A nanobody against a Sulfobacillus diguanylate phosphodiesterase

Our starting design is a nanobody that sits across a helical patch of a diguanylate phosphodiesterase from Sulfobacillus, touching it with both loops and framework. Every structure and every change in binding here comes from a computer's assessment of predicted interfaces, with nothing measured.

Here is the target: MGFCWAGVFEGGDCVFLVTSRLAFWQQPIVDLATGHVISVEWLARARGDDSAVRLWQAATQLGLIARYEYAILQHLVRVRRVQHDPRIWHINLHPQGVVRSIGHYPDVWGRFTRDLSPVVWELLEVDHWRSEDIAALTRVGGDLALDDWGDGPGTSTRLTQWPIRRLKLDWPLIQRAMHEVRAGAWVQAVQAYAAAQGIMVIAEGLETVDHVEVAKELGIRYGQGWACGVPALVR

And here is the starting nanobody: EVQLVESGGGVVQPGGSLRLSCVASRIIDDLRLMAWYRQTPGNQRDWLATITRRGRPFYADSVKGRFTVSRDNAKNTVYLQMNSLRPEDTALYYCRDVAKQYWGQGTLVTVSS

A model of the two together, with the target as the first chain:
């Protein structure tokens, strides 16, 4: 009887049992001027459910966050081997997931990063990441993306403390920037900082062509959302 | 350097109409995202409308249906057509280049009987 949760490599049975309850989707990230796809984000959902939030809430209630994340990562390694996809993959990581075991299983994390490269790790639940886990994650490679930036205390601090290479600005913040004077000035300052540091800025949640137009006219070059490409189901 | 100049303000009776203009001088680059605001004494500027370079408008709920934003890119000019004016529309009206954070000096609209 093999172990199939956090940090243990197993045969296919445990990974198959978890992933058979999930559906996997790709959503493109594009250059807004050309429509060219520059990377894709992997999205995992419970089968028959559209909500990532409900998936991770359920995993939290069951104490299975690391197990679900491990199974997802193993599945994506298999998909990358089959597809030979050269594009950069954005993959979401939970602060209570496999990263909590990096100190006990450094070879596992090194393998995931190597086998999924080129990869960008998107940090879920940003406020709950420990700096030591971020440091451990960056030692094994892969770029970091900060998601949902602009909400709540501490988000600007993380941008300057962590080696962020991609920054995602959601549509509600961009919408505020369009008509609130202070939000507009803040978004402009953040873009100037990102440019100085070589950080890619991505507008997310762009659901209409008007959203895309606003993001472009605020100087944001890259974007994601239904107007840029709907998520596509993948095995 | 870009200067924005608003014009077209004045005194009008309630129910009346005015058309404001915002012209950009000495622009090498096209105007992009442009917005209209208004301000009464002692208050912050209220957003009214925004228009993209391609002419897609957005409105605050308080003015939707009464105000229309438009533009003429050949003239580097943005307009605000204000209909069914009310005394509470009395304010100093500003245009703004949202991306570059430039403001005009404002044009006064007074709605009084």

Residues are numbered sequentially along each chain, without an antibody numbering scheme. In the binder's CDR2, Phe58 rests on the target's Met178, Asp210 and Val214, Arg56 forms a salt bridge with Asp210, Thr50 meets Met178, and Thr52 and Arg54 lean on Glu213. The backbones of binder Leu33 and Arg53 hydrogen-bond to target Glu217. From the framework, Tyr37, Trp47 and Trp103 cover the target's His179 and Val181, while Gln101 in CDR3 reaches its Gln188.

We begin with A99Y, in CDR3, and predicted binding is essentially unchanged. The alanine only grazes the target's Gln188 and Glu217, whereas tyrosine lies against Gln188, Leu218 and Gly219. The added contact brings no clear benefit, so the starting design remains the current lead.

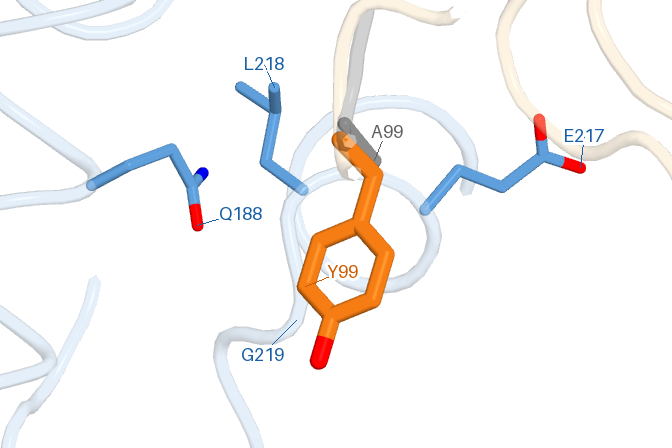
A99Y beside target Gln188, Glu217, Leu218 and Gly219, with the old side chain in gray, the new one in orange and target residues in blue. Dashes in these pictures mark polar contacts in a single prediction; the text goes by what most predictions agree on, which may be fewer bonds.

The next candidate combines L33V, R96W and Q101M, and it comes out far behind in the prediction. In the lead, Leu33 of CDR1 touches target Leu218, Gln101 touches target Gln188, and Arg96 of CDR3 skims the target around Val181. The candidate cannot be placed with confidence, so we can neither describe its contacts nor single out a mutation.

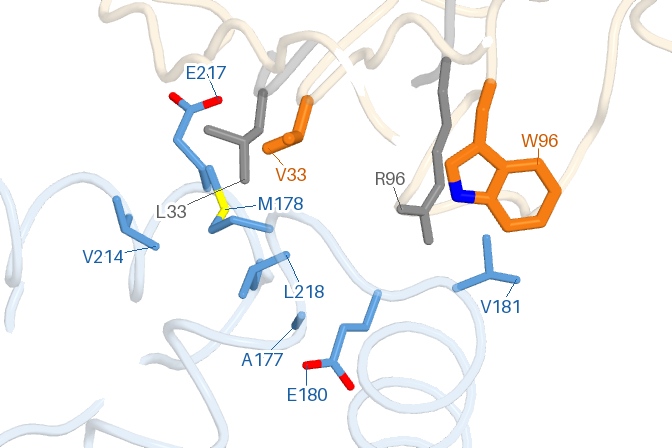
L33V and R96W, with target residues including Ala177, Val181, Glu217 and Leu218.

With T52H, in CDR2, predicted binding is reduced. Threonine sits against target Glu213, and the histidine version has no reliable placement. A ring may be awkward in this space, though that is only an inference.

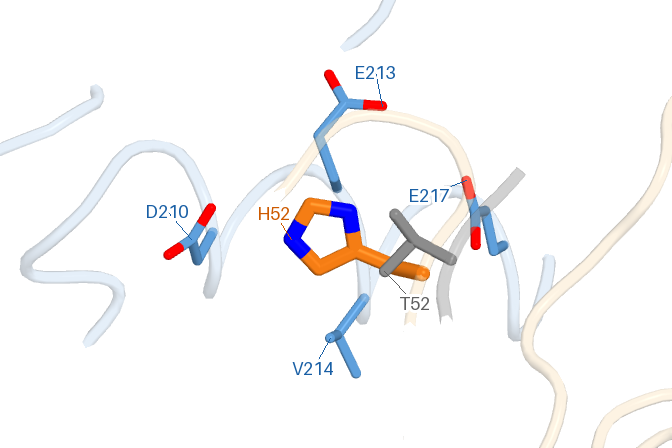
T52H near target Asp210, Glu213, Val214 and Glu217.

Now take R56G, in the same loop. The modelled interface improves. Glycine gives up arginine's salt bridge and hardly reaches target Asp210, but binder Phe58 gains contact with the target's Trp171 and His211, and binder Leu33 settles against its Glu217. Removing a long side chain, or freeing the backbone, may let the neighbours sit better. This candidate becomes the current lead.

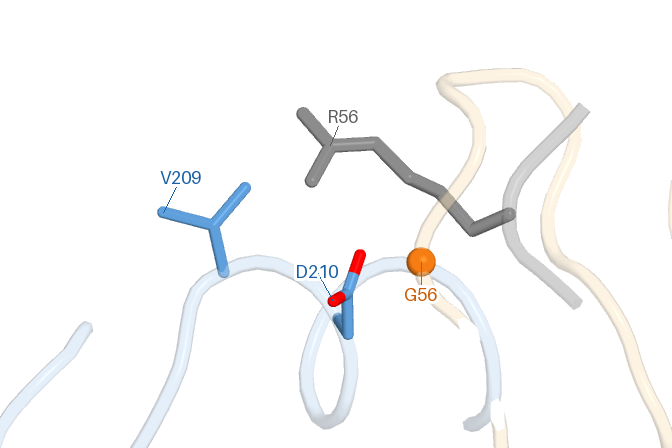
R56G beside target Val209 and Asp210.

On that lead, F58K is predicted to be severely damaging. The phenylalanine occupies a pocket formed by the target's Trp171, Met178, Asp210, His211 and Val214, and with lysine no dependable arrangement emerges. Even with an aspartate nearby, a flexible, charged chain is probably a poor substitute for a flat, nonpolar ring.

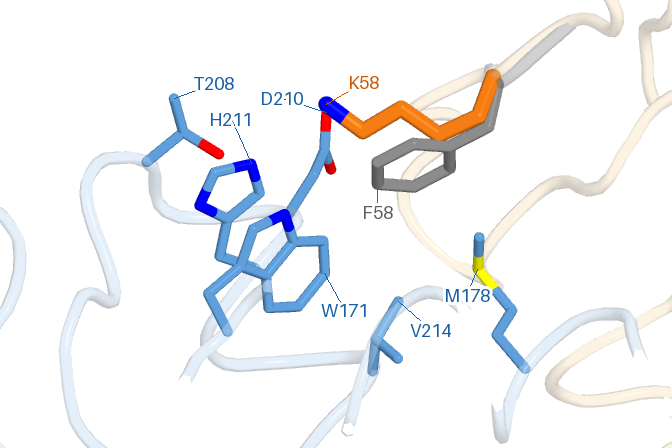
F58K laid onto the earlier design's pose, among target Trp171, Met178, Asp210, His211 and Val214.

What about F58Y? The modelled interface deteriorates sharply. Tyrosine keeps the target's Met178 and Val214 but loses Trp171, Asp210 and His211. Binder Leu33 also loses its packing against target Glu217, and binder Thr50 leaves target Met178. The only addition is a hydroxyl, which suggests a pocket with little tolerance for extra length or polarity.

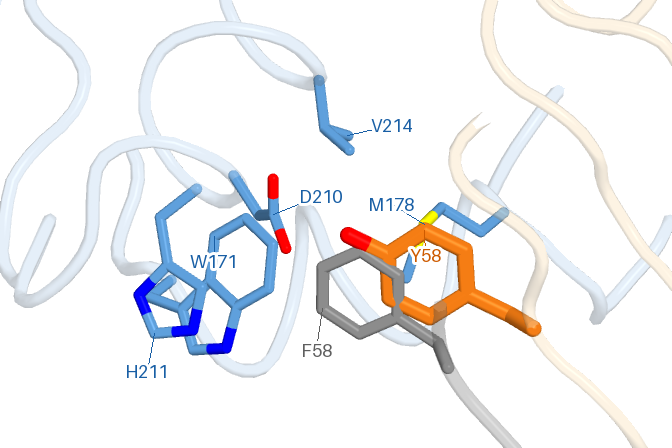
F58Y among target Trp171, Met178, Asp210, His211 and Val214.

A99Y returns, now alongside Gly56, and is predicted to be tolerated, with no real gain. Where alanine makes only glancing contact, tyrosine rests on target Leu218 and its backbone hydrogen-bonds to target Gln188. There seems to be room for a ring here but little need for one, and the lead keeps alanine.

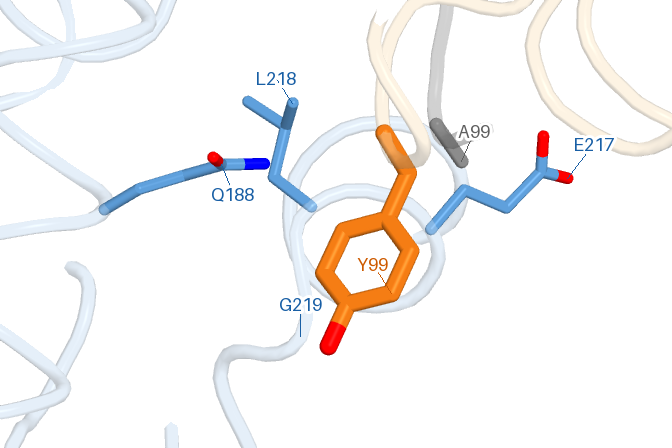
A99Y with target Gln188, Glu217, Leu218 and Gly219.

Next is R53T, in CDR2, which comes out ahead in the prediction. In the current lead, Arg53 no longer holds any consistent contact with the target. Threonine hydrogen-bonds to target Glu217 through both its backbone and its side chain. A short hydroxyl-bearing residue plausibly meets that carboxylate more readily than a long, mobile arginine, despite the arginine's complementary charge. We carry Thr53 forward with Gly56.

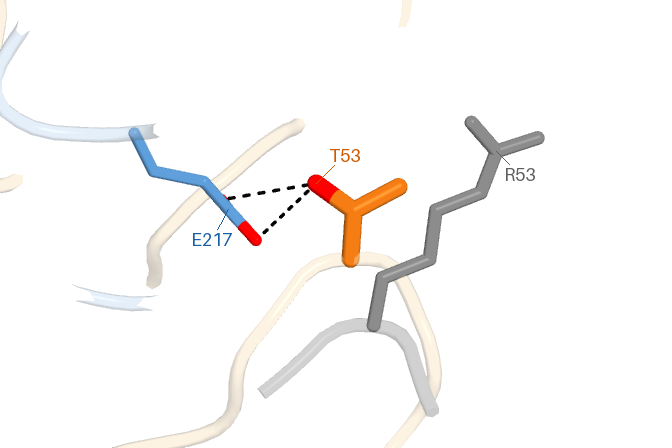
R53T beside target Glu217.

One position along, R54K leaves predicted binding about the same. In this lead, Arg54 lies against target Glu213 and forms a salt bridge with it. Lysine does both as well, although it brings its positive charge near the target's Lys216. Either basic residue appears to serve, and the lead stays as it is.

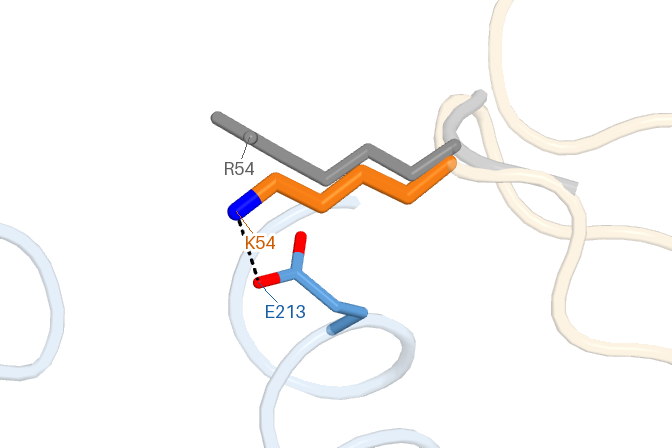
R54K beside target Glu213.

Put R54N, F58Q and V98I together, and predicted binding is greatly reduced. In the lead, these binder positions supply the salt bridge to target Glu213, the ring in the pocket, and a CDR3 contact with target Met178. The candidate's placement is too uncertain to read. Losing Phe58 is a reasonable suspect, given the single mutations there, but this combination does not isolate it.

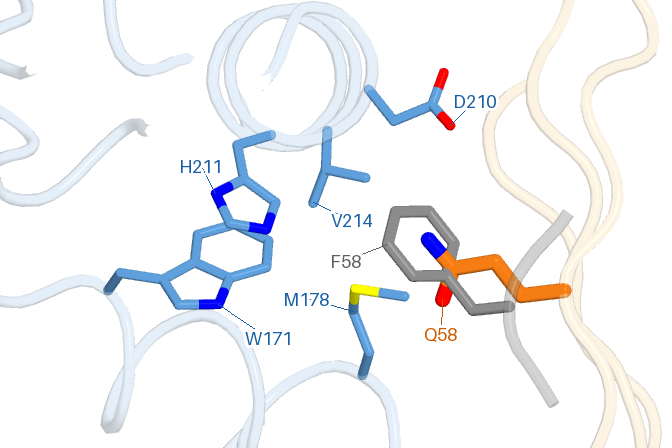
F58Q among target Trp171, Met178, Asp210, His211 and Val214.

Another candidate carries T52L, T53H and V98W, and it comes out behind in the prediction. Leu52 extends threonine's contact with target Glu213 to Val214 and Glu217, while His53 keeps only the backbone bond to Glu217. Trp98 trades target Met178 for Gly184, Gln188 and Leu218, with hydrogen bonds to Gln188 and the backbone of Ala177. Elsewhere in the binder, Tyr37 gains packing and Arg54 a backbone bond, but Leu33 and Arg54 both lose packing. The new contacts may not repay the ones displaced.

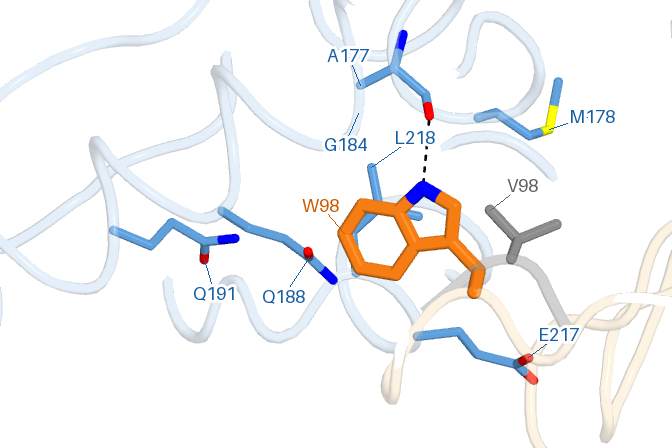
V98W with target residues including Ala177, Met178, Gly184, Gln188 and Leu218.

The combination of R54K, A99V and Q101N is predicted to be advantageous. Lys54 preserves the salt bridge to target Glu213, again near Lys216, and Val99 retains the backbone bond to target Gln188 that alanine makes in this lead. Asn101 drops glutamine's hydrogen bond to Gln188 and just brushes target Val181, which binder Trp103 no longer lies against. These contacts do not explain the gain. R54K alone made no difference, so the CDR3 mutations or the combination may be responsible. All three enter the current lead.

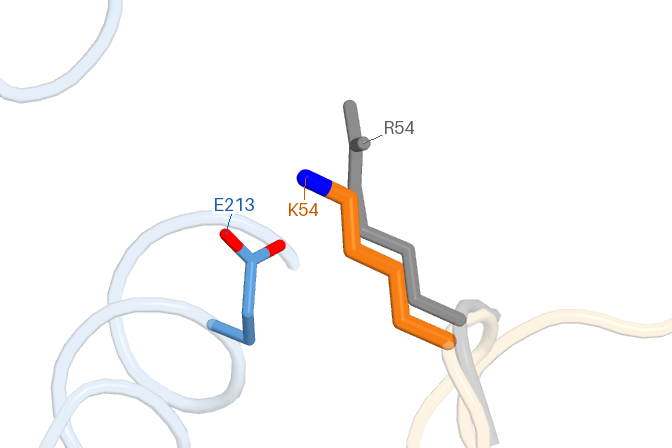
R54K next to target Glu213.

From there we have K54R, P57D and V98W, and the modelled interface deteriorates markedly. Arg54 still touches target Glu213, but a backbone hydrogen bond replaces the salt bridge. Asp57, like the proline before it, scarcely meets target Asp210, though it could loosen CDR2 or add charge repulsion. Trp98 keeps target Met178 and spreads onto Ala177, Gly184, Gln188 and Leu218. The binder's Thr52 and Trp103 gain interactions, while its Leu33, Tyr37 and Arg96 lose packing against target Leu218, His179 and Val181, respectively. Tryptophan may be unsettling its neighbours, but it is never tested alone.

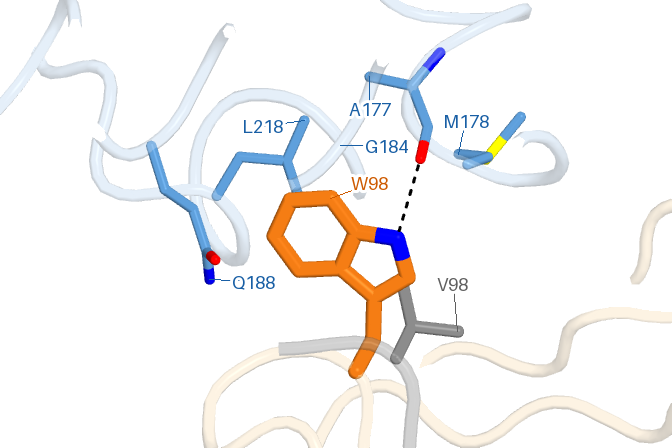
V98W among target Ala177, Met178, Gly184, Gln188 and Leu218.

Applied to the current lead, F58Y comes out far behind in the prediction. This time tyrosine hydrogen-bonds to the target backbone at Asp210 and His211. Yet it loses phenylalanine's packing against Trp171 and His211, and binder Tyr37 loses its packing against target His179. Apparently, even a hydroxyl with partners cannot make up for a less well seated ring.

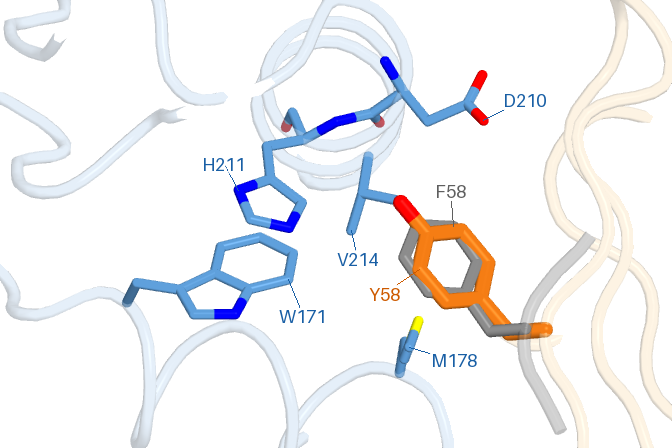
F58Y with target Trp171, Met178, Asp210, His211 and Val214.

The best design overall therefore carries R53T, R54K, R56G, A99V and Q101N. Its interface is modelled with confidence, and its predicted binding is greatly improved over the start.

Here is its sequence: EVQLVESGGGVVQPGGSLRLSCVASRIIDDLRLMAWYRQTPGNQRDWLATITTKGGPFYADSVKGRFTVSRDNAKNTVYLQMNSLRPEDTALYYCRDVVKNYWGQGTLVTVSS

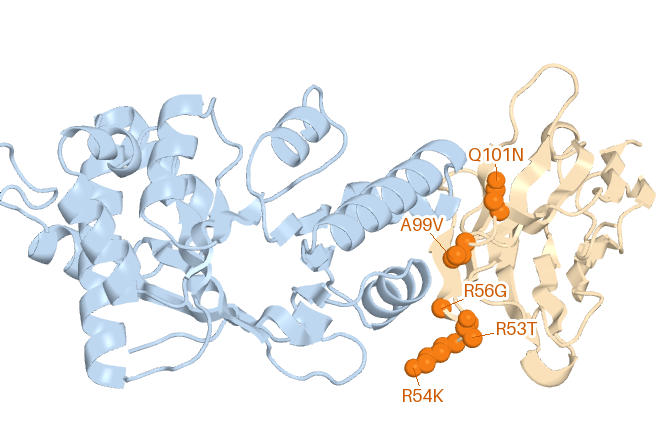
The whole final complex, with the target in pale blue, the binder in pale orange and the side chains that differ from the start as orange spheres.

So what does this target want from a binder? Most clearly, the predictions favor phenylalanine at binder position 58, seated among the target's Trp171, Met178, Asp210, His211 and Val214. Around it they favor glycine at 56 and threonine at 53, hydrogen-bonded to target Glu217, and they accept lysine or arginine at 54, facing target Glu213. The best design also keeps binder Leu33 against target Glu217 and Leu218, framework aromatics over target His179, and the compact Thr50 and Val98 on target Met178. Binder position 99 bonds to target Gln188 through its backbone and accepts varied side chains.

The predictions argue against lysine or even tyrosine at 58, against histidine at 52 and, less certainly, against tryptophan at 98. On this surface, they favor preserving the fit of the ring and the packing around it over adding bulk or hydrogen bonds at their expense.